# Interface substitutions in a minibinder against a bacterial antitoxin

The starting design was an 84-residue minibinder whose three helices lay against two helical stretches of a bacterial antitoxin. All structures and binding outcomes described here were predicted by computation, and none was measured experimentally.

Target sequence: MELNIRPSADLRNKYNEISKQCRETREAVIITVNGRGDTAVLGLQDYKQMKAELELLRTLAEAEDDVKSGRVGSMQESLDRLRESLVNRKNENV

Starting binder sequence: SSEAFEEFKETKKAFIPIPKEKKLIKDKEHFALVFKHFLDELEEVVEEVEEDPNLSNEEINEVYDEMLDFLDELEEDFKILANQ

Computed backbone of the complex, before any changes:
Amino acid sequence: MELNIRPSADLRNKYNEISKQCRETREAVIITVNGRGDTAVLGLQDYKQMKAELELLRTLAEAEDDVKSGRVGSMQESLDRLRESLVNRKNENV
Amino acid sequence: SSEAFEEFKETKKAFIPIPKEKKLIKDKEHFALVFKHFLDELEEVVEEVEEDPNLSNEEINEVYDEMLDFLDELEEDFKILANQ
């Protein structure tokens, strides 16, 4: 992975260039302070994608544990149950 | 609308395309298990919405409607992904 590195002054003075660079390269820009990496700037879309992938991996780990523990059931039944629950909650909320 | 439910929607919408692109989910059974976990998490969000002191009963009912619409969308997306 090739990292893009810029001094902190660029974040103040060249924000639009950094923002465009993040979007176009889909990679983080490392901001240095006194020649040391301090902060990473990442496009919002890429940040959201990274978060979503981590949550997927956590969910997959839990799903595998559910199979090993016998905690399996019909997805359609679970969906129908929740849908009915929401309808009932709405009907009872005045 | 509820901030808790909006965050849930945003996270799960970004989440849906990743399994196919990265091939992290091997088959239809794994999709079903992931979807079941989404439903469990949504049940927790329902409780958070109901316990939010800043939401009126009318606002909570709007969130229920939005949740029902989201479940319809999620079911459709799951069926599409499972058939690819």

Binder helix 1 met the first stretch around target K48 to L56. Helix 2 spanned both stretches, from target T59 to R89, while helix 3 followed the second, covering target L79, L82 and L86 and forming salt bridges with target R83 and K90. Each variant was compared with the parent sequence, meaning the best design at that point. Residues belong to the binder unless marked as the target's.

## Helix 3 and the target's basic residues

The first variant combined Y64E and D72Q. Y64 had rested against target L86, R89 and K90, and D72 had formed a salt bridge with target R83. The pair was predicted to be strongly deleterious and was discarded. The binder could not be placed reliably on the target, so no contacts were available to explain the loss or assign it to either substitution.

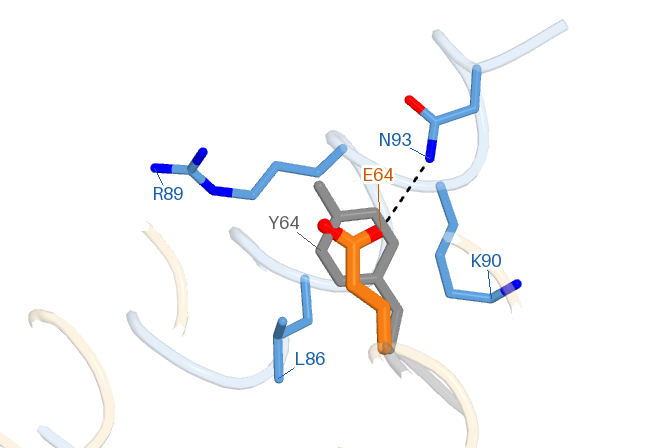
Y64E is shown with target L86, R89, K90 and N93, with the old side chain in gray, the new one in orange and target residues in blue. Each close-up shows one of several predicted models, with close polar atoms joined by dashes; the description keeps to bonds found in a majority of the models.

K22L changed a residue with no stable target contact, while D72E lengthened the acid paired with target R83. This variant was predicted to be deleterious. L22 only grazed target L56, the salt bridge disappeared, and E21 came close to target E53. Both the lost pairing and repulsion between these glutamates may have contributed.

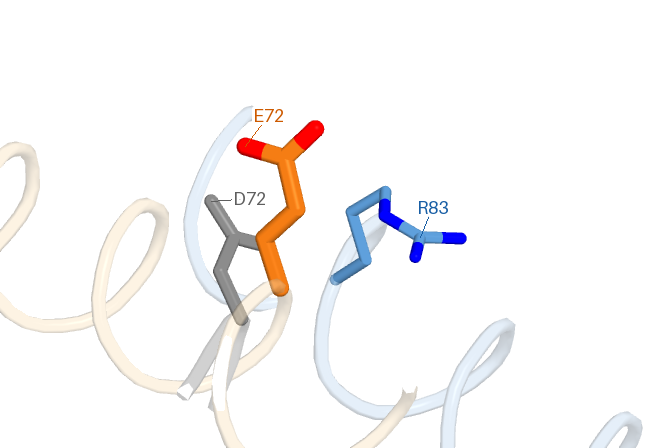
D72E is shown beside target R83.

## The surface around target L56

In helix 1, F15Q replaced a ring lying against target A52, E55 and L56, and P19L replaced a proline without a lasting contact. The prediction was beneficial, and this variant became the parent sequence. Q15 stayed against target A52 and L56 and hydrogen-bonded to the backbone of the former, while L19 reached target L56. Leucine offers a larger nonpolar surface and, unlike proline, a backbone amide hydrogen, so better packing and a more regular helix were plausible causes, although neither substitution was tested alone.

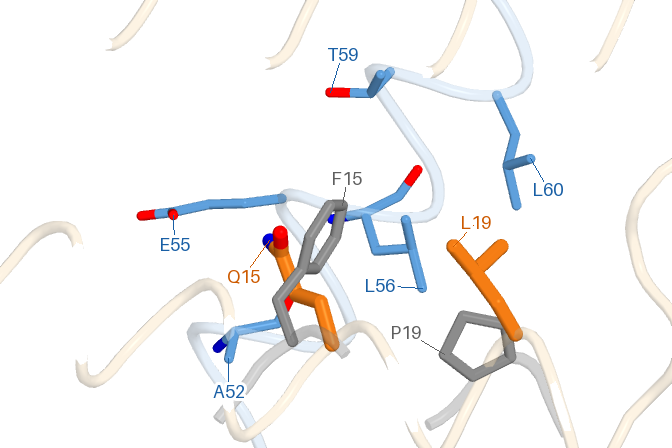
F15Q and P19L are shown with target A52, E55, L56, T59 and L60.

F38L shrank a side chain that touched target L56, and I60S altered one at the fringe of target N93. Together they were predicted to be deleterious. S60 remained marginal, but L38 held no stable contact and F35 lost target L79. Leucine may have been too short to fill the space occupied by the ring.

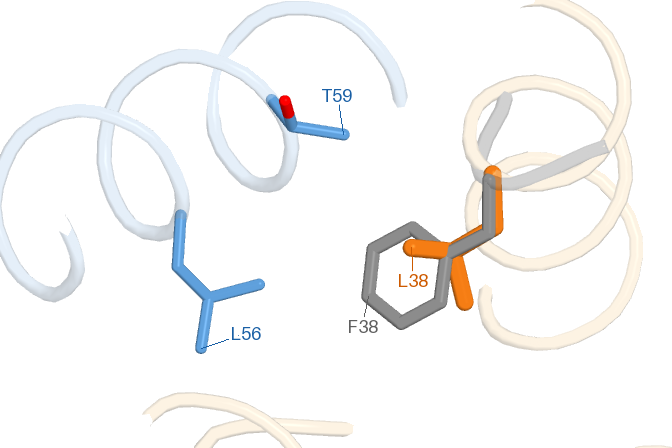
F38L is shown near target L56 and T59.

## Polar contacts along helix 3

The next variant carried N61Y and D72R. N61 had touched target K90 and hydrogen-bonded to target N93, while D72 had paired with target R83. The predicted effect was neutral, and the parent sequence was kept, as it was after every neutral result. Y61 made only glancing contacts and R72 no steady ones. These polar links therefore seemed dispensable here, and the salt bridge alone was unlikely to explain the earlier losses involving position 72.

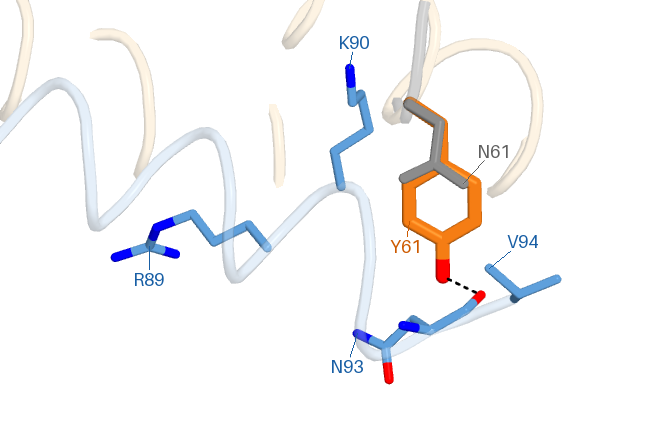
N61Y is shown with target R89, K90, N93 and V94.

E7I and E75Q removed two acids, the first brushing target K51 and the second touching target L79 and pairing with target R83. Predicted binding was essentially unchanged. I7 had no stable partner, but Q75 kept the leucine contact and hydrogen-bonded to the arginine, suggesting that an amide could stand in for the charge.

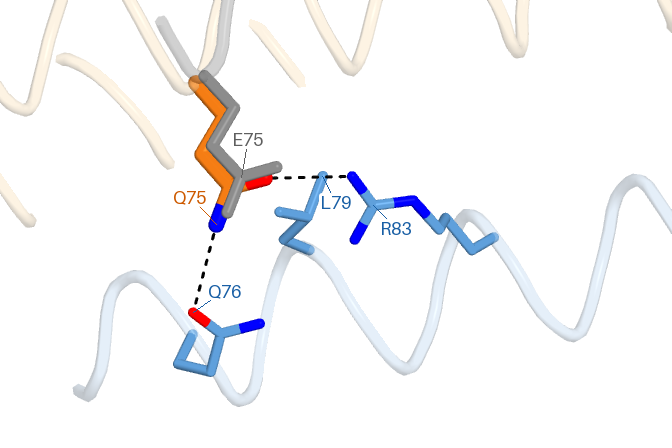
E75Q is shown with target Q76, L79 and R83.

## Helix 2 and the target's acidic residues

L33I altered a residue lying against target A63, D66, V67, R71 and V72. It came with H37N, at a histidine that touched target T59 and A63 and hydrogen-bonded to target D66. The combination was predicted to be neutral. I33 lost target R71 and N37 retained only target T59, although new contacts from H30 to target E64 and V67 may have compensated.

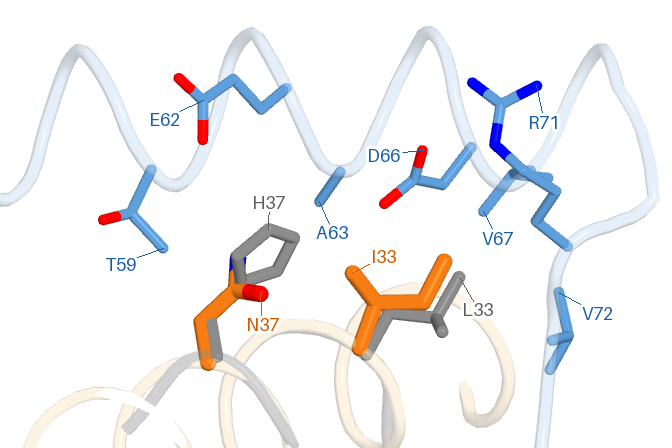
L33I and H37N are shown with target T59, A63, D66, V67, R71 and V72.

E41F and I60V changed residues that only skimmed target T59 and N93, respectively. The outcome was computed to be neutral. F41 settled against target E55, V60 stayed peripheral, and K12 gained a salt bridge with target E55. A ring laid on a charged side chain probably buried little hydrophobic surface.

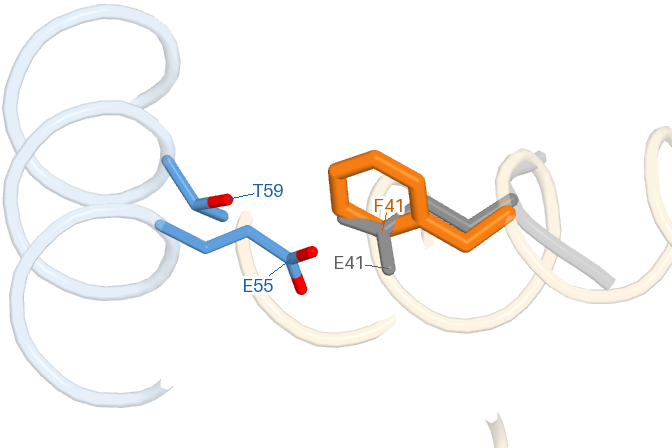
E41F is shown beside target E55 and T59.

H37R replaced the histidine bonded to target D66, while Y64E replaced the tyrosine then resting on target R89 and K90. This pair was predicted to be neutral. R37 formed salt bridges with target E62 and D66, and E64 formed one with target R89. Both new charges complemented their surroundings, which may have offset lost packing. Y64E was thus tolerated here, unlike in the first variant, where both its partner substitution and the parent sequence differed.

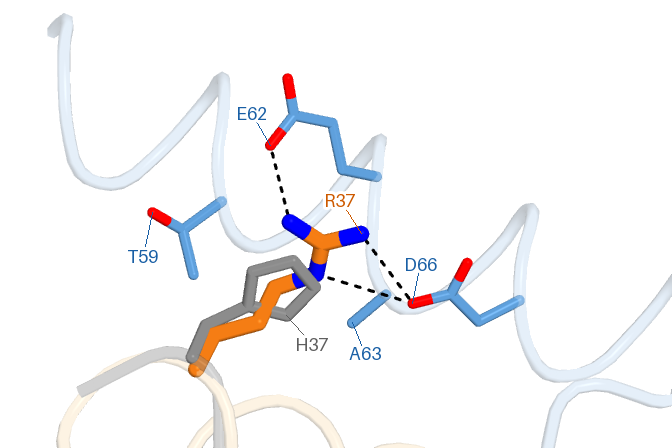
H37R is shown with target T59, E62, A63 and D66.

## Helix 1 and the interface margins

L19W enlarged a residue in contact with target L56, and N57T changed one whose backbone hydrogen-bonded to target N93. A deleterious effect was predicted. Both new residues still touched their partners, but the backbone bond was lost and H30 shifted its contacts. The bulky indole may have disturbed local packing, though its effect was not isolated.

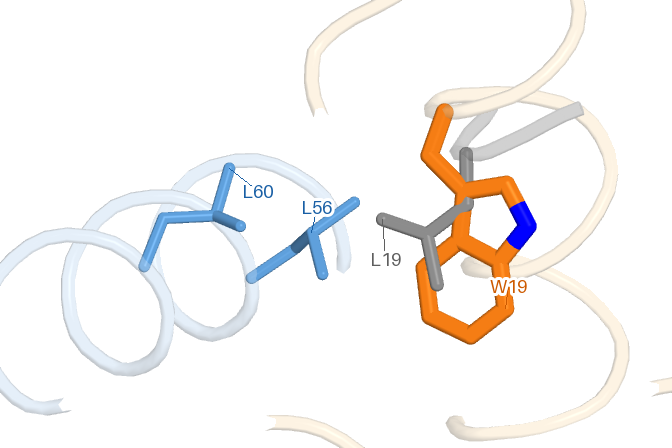
L19W is shown with target L56 and L60.

E10 had formed a salt bridge with target K48, and E29 had lain against target V67 and V72. Changing them through E10S and E29Y was predicted to be neutral. Neither new residue held a steady contact, implying that these peripheral interactions contributed little, as is common where water competes for charged groups.

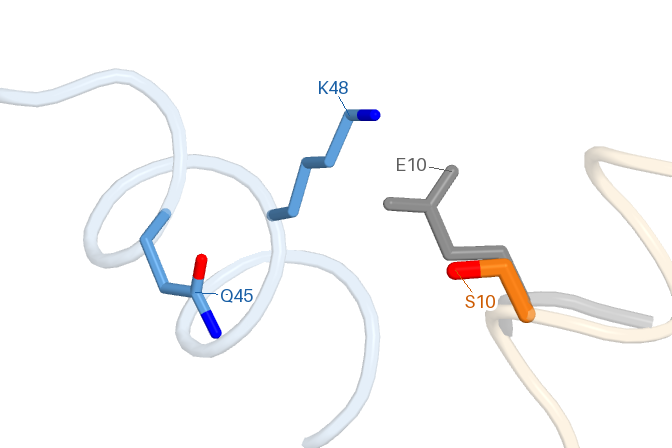
E10S is shown near target Q45 and K48.

Q15D replaced the glutamine bonded to the backbone of target A52, and E43A trimmed a side chain touching target L82. The variant was predicted to be deleterious. D15 kept only target L56, and A43 scarcely reached its former partner. Aspartate cannot normally donate a side-chain hydrogen bond and brought negative charge near target E53 and E55, either of which could have added to the cost of reduced packing.

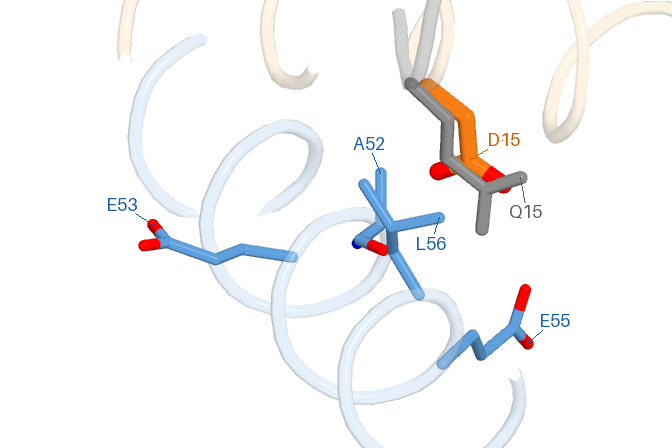
Q15D is shown with target A52, E53, E55 and L56.

## Helices 2 and 3 across both target stretches

V34M and V46F enlarged two valines, the first loosely approaching target T59, L60 and A63 and the second touching target R89. The prediction was neutral. M34 engaged target L56, T59 and L60, while F46 added target L82 and L86. The contacts did not explain why this extra packing brought no gain.

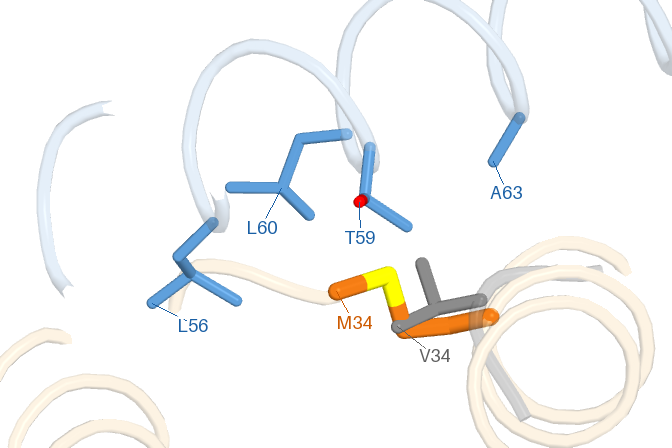
V34M is shown with target L56, T59, L60 and A63.

E50Y removed an acid paired with target R89, and N57S shortened a residue linked through its backbone to target N93. These substitutions were predicted to be neutral. Both new side chains made only slight contact, but E47 took up a salt bridge with target R89, perhaps replacing the lost one.

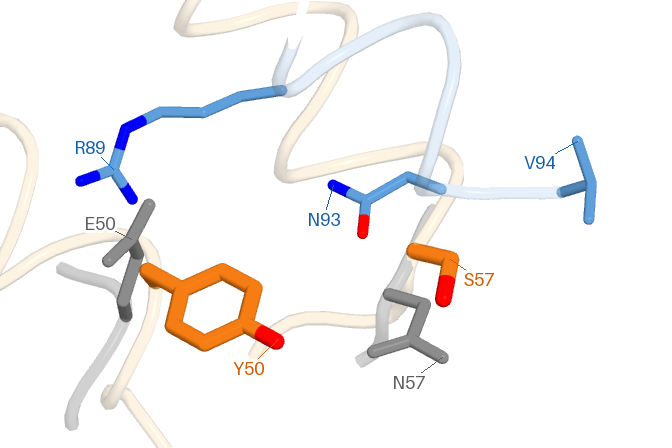
N57S and E50Y are shown with target R89, N93 and V94.

V34W placed an indole at the valine near target T59, L60 and A63, while E43H replaced the glutamate against target L82. The computed effect was deleterious. W34 touched target L56, H43 barely reached target L82, and contacts from L24 and H30 to target L60 vanished, along with the salt bridge from K26 to target E64. Rigid tryptophan may have crowded a site that accepted flexible methionine, although weaker packing at position 43 could also have mattered.

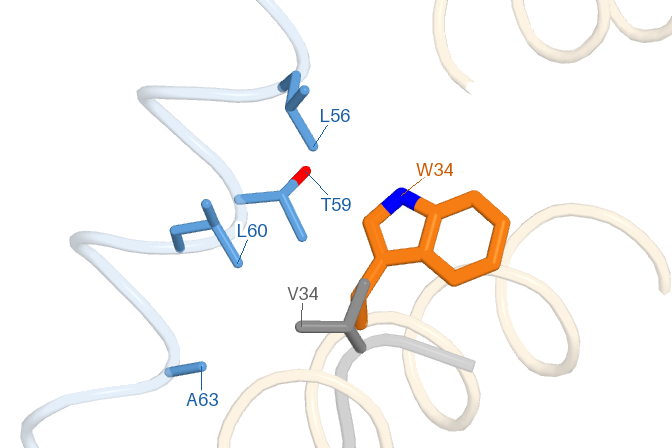
V34W is shown with target L56, T59, L60 and A63.

V46S and L71F changed a valine touching target R89 and a leucine touching target L79 and L82. They were predicted to be deleterious. S46 made only faint contact, F71 added target R83, and H37 lost its hold on target A63 and D66. Reduced nonpolar cover at position 46, or displacement by the larger ring, might have been responsible.

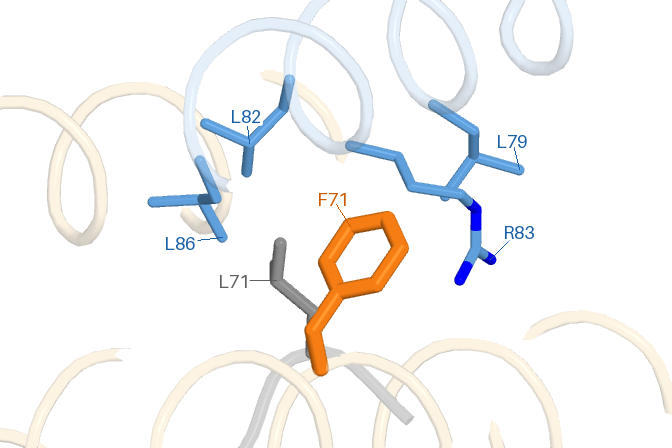
L71F is shown with target L79, L82, R83 and L86.

L33A cut back the leucine contacting target A63, D66, V67, R71 and V72, and F35L replaced the ring against target M75 and L79. This pair was predicted to be strongly beneficial and was carried forward. A33 touched only target A63, L35 kept both partners, and L71 exchanged target L79 for target R83. Smaller side chains may have let helix 2 seat more comfortably, but the contacts alone did not explain the gain, and neither substitution could be credited separately.

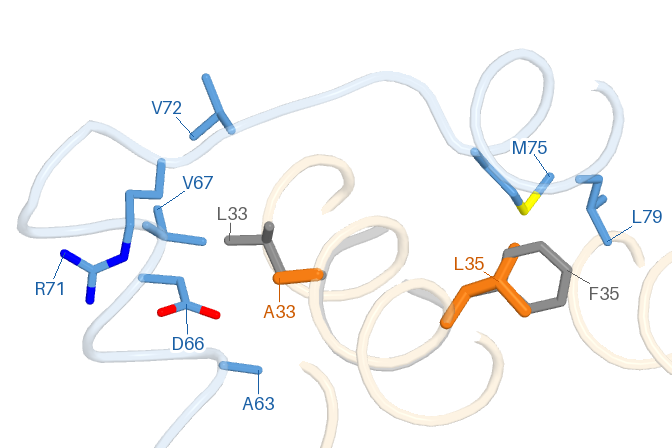
L33A and F35L are shown with target A63, D66, V67, R71, V72, M75 and L79.

## The interface as a whole

The best design carried F15Q, P19L, L33A and F35L. Its predicted binding was far better than that of the starting design, and its interface was modelled with confidence.

Final binder sequence: SSEAFEEFKETKKAQIPILKEKKLIKDKEHFAAVLKHFLDELEEVVEEVEEDPNLSNEEINEVYDEMLDFLDELEEDFKILANQ

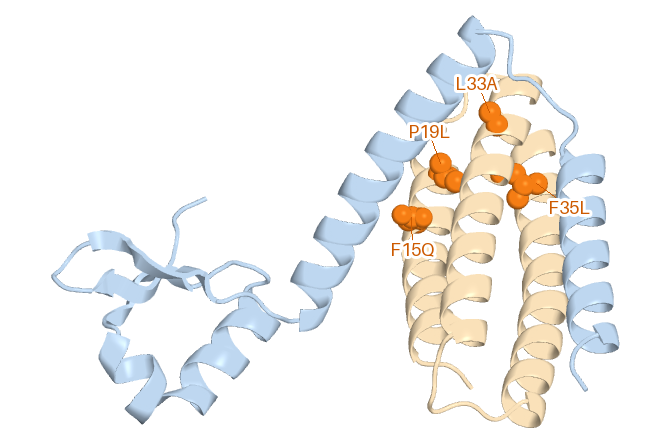
The whole final complex is shown with the target in pale blue, the binder in pale orange and side chains that differ from the start as orange spheres.

The predictions favored well-fitted nonpolar cover over sheer bulk. On the first target stretch, this meant leucine at 19 and phenylalanine at 38 against target L56, an uncharged hydrogen-bond donor at 15 near target A52, and alanine at 33 facing target A63. On the second, L35, L39, L42, L68 and L71 covered the strip formed by target M75, L79, L82 and L86. Acids at 10, 50, 65, 72 and 75 complemented the target's basic residues, although several could be replaced without predicted cost.

The predictions disfavored variants with tryptophan at 19 or 34, phenylalanine at 71, aspartate at 15, smaller residues at 38 or 46, or a replacement for E43, as well as K22L with D72E and especially Y64E with D72Q. Because substitutions always came in pairs, these preferences applied most securely to the combinations tested.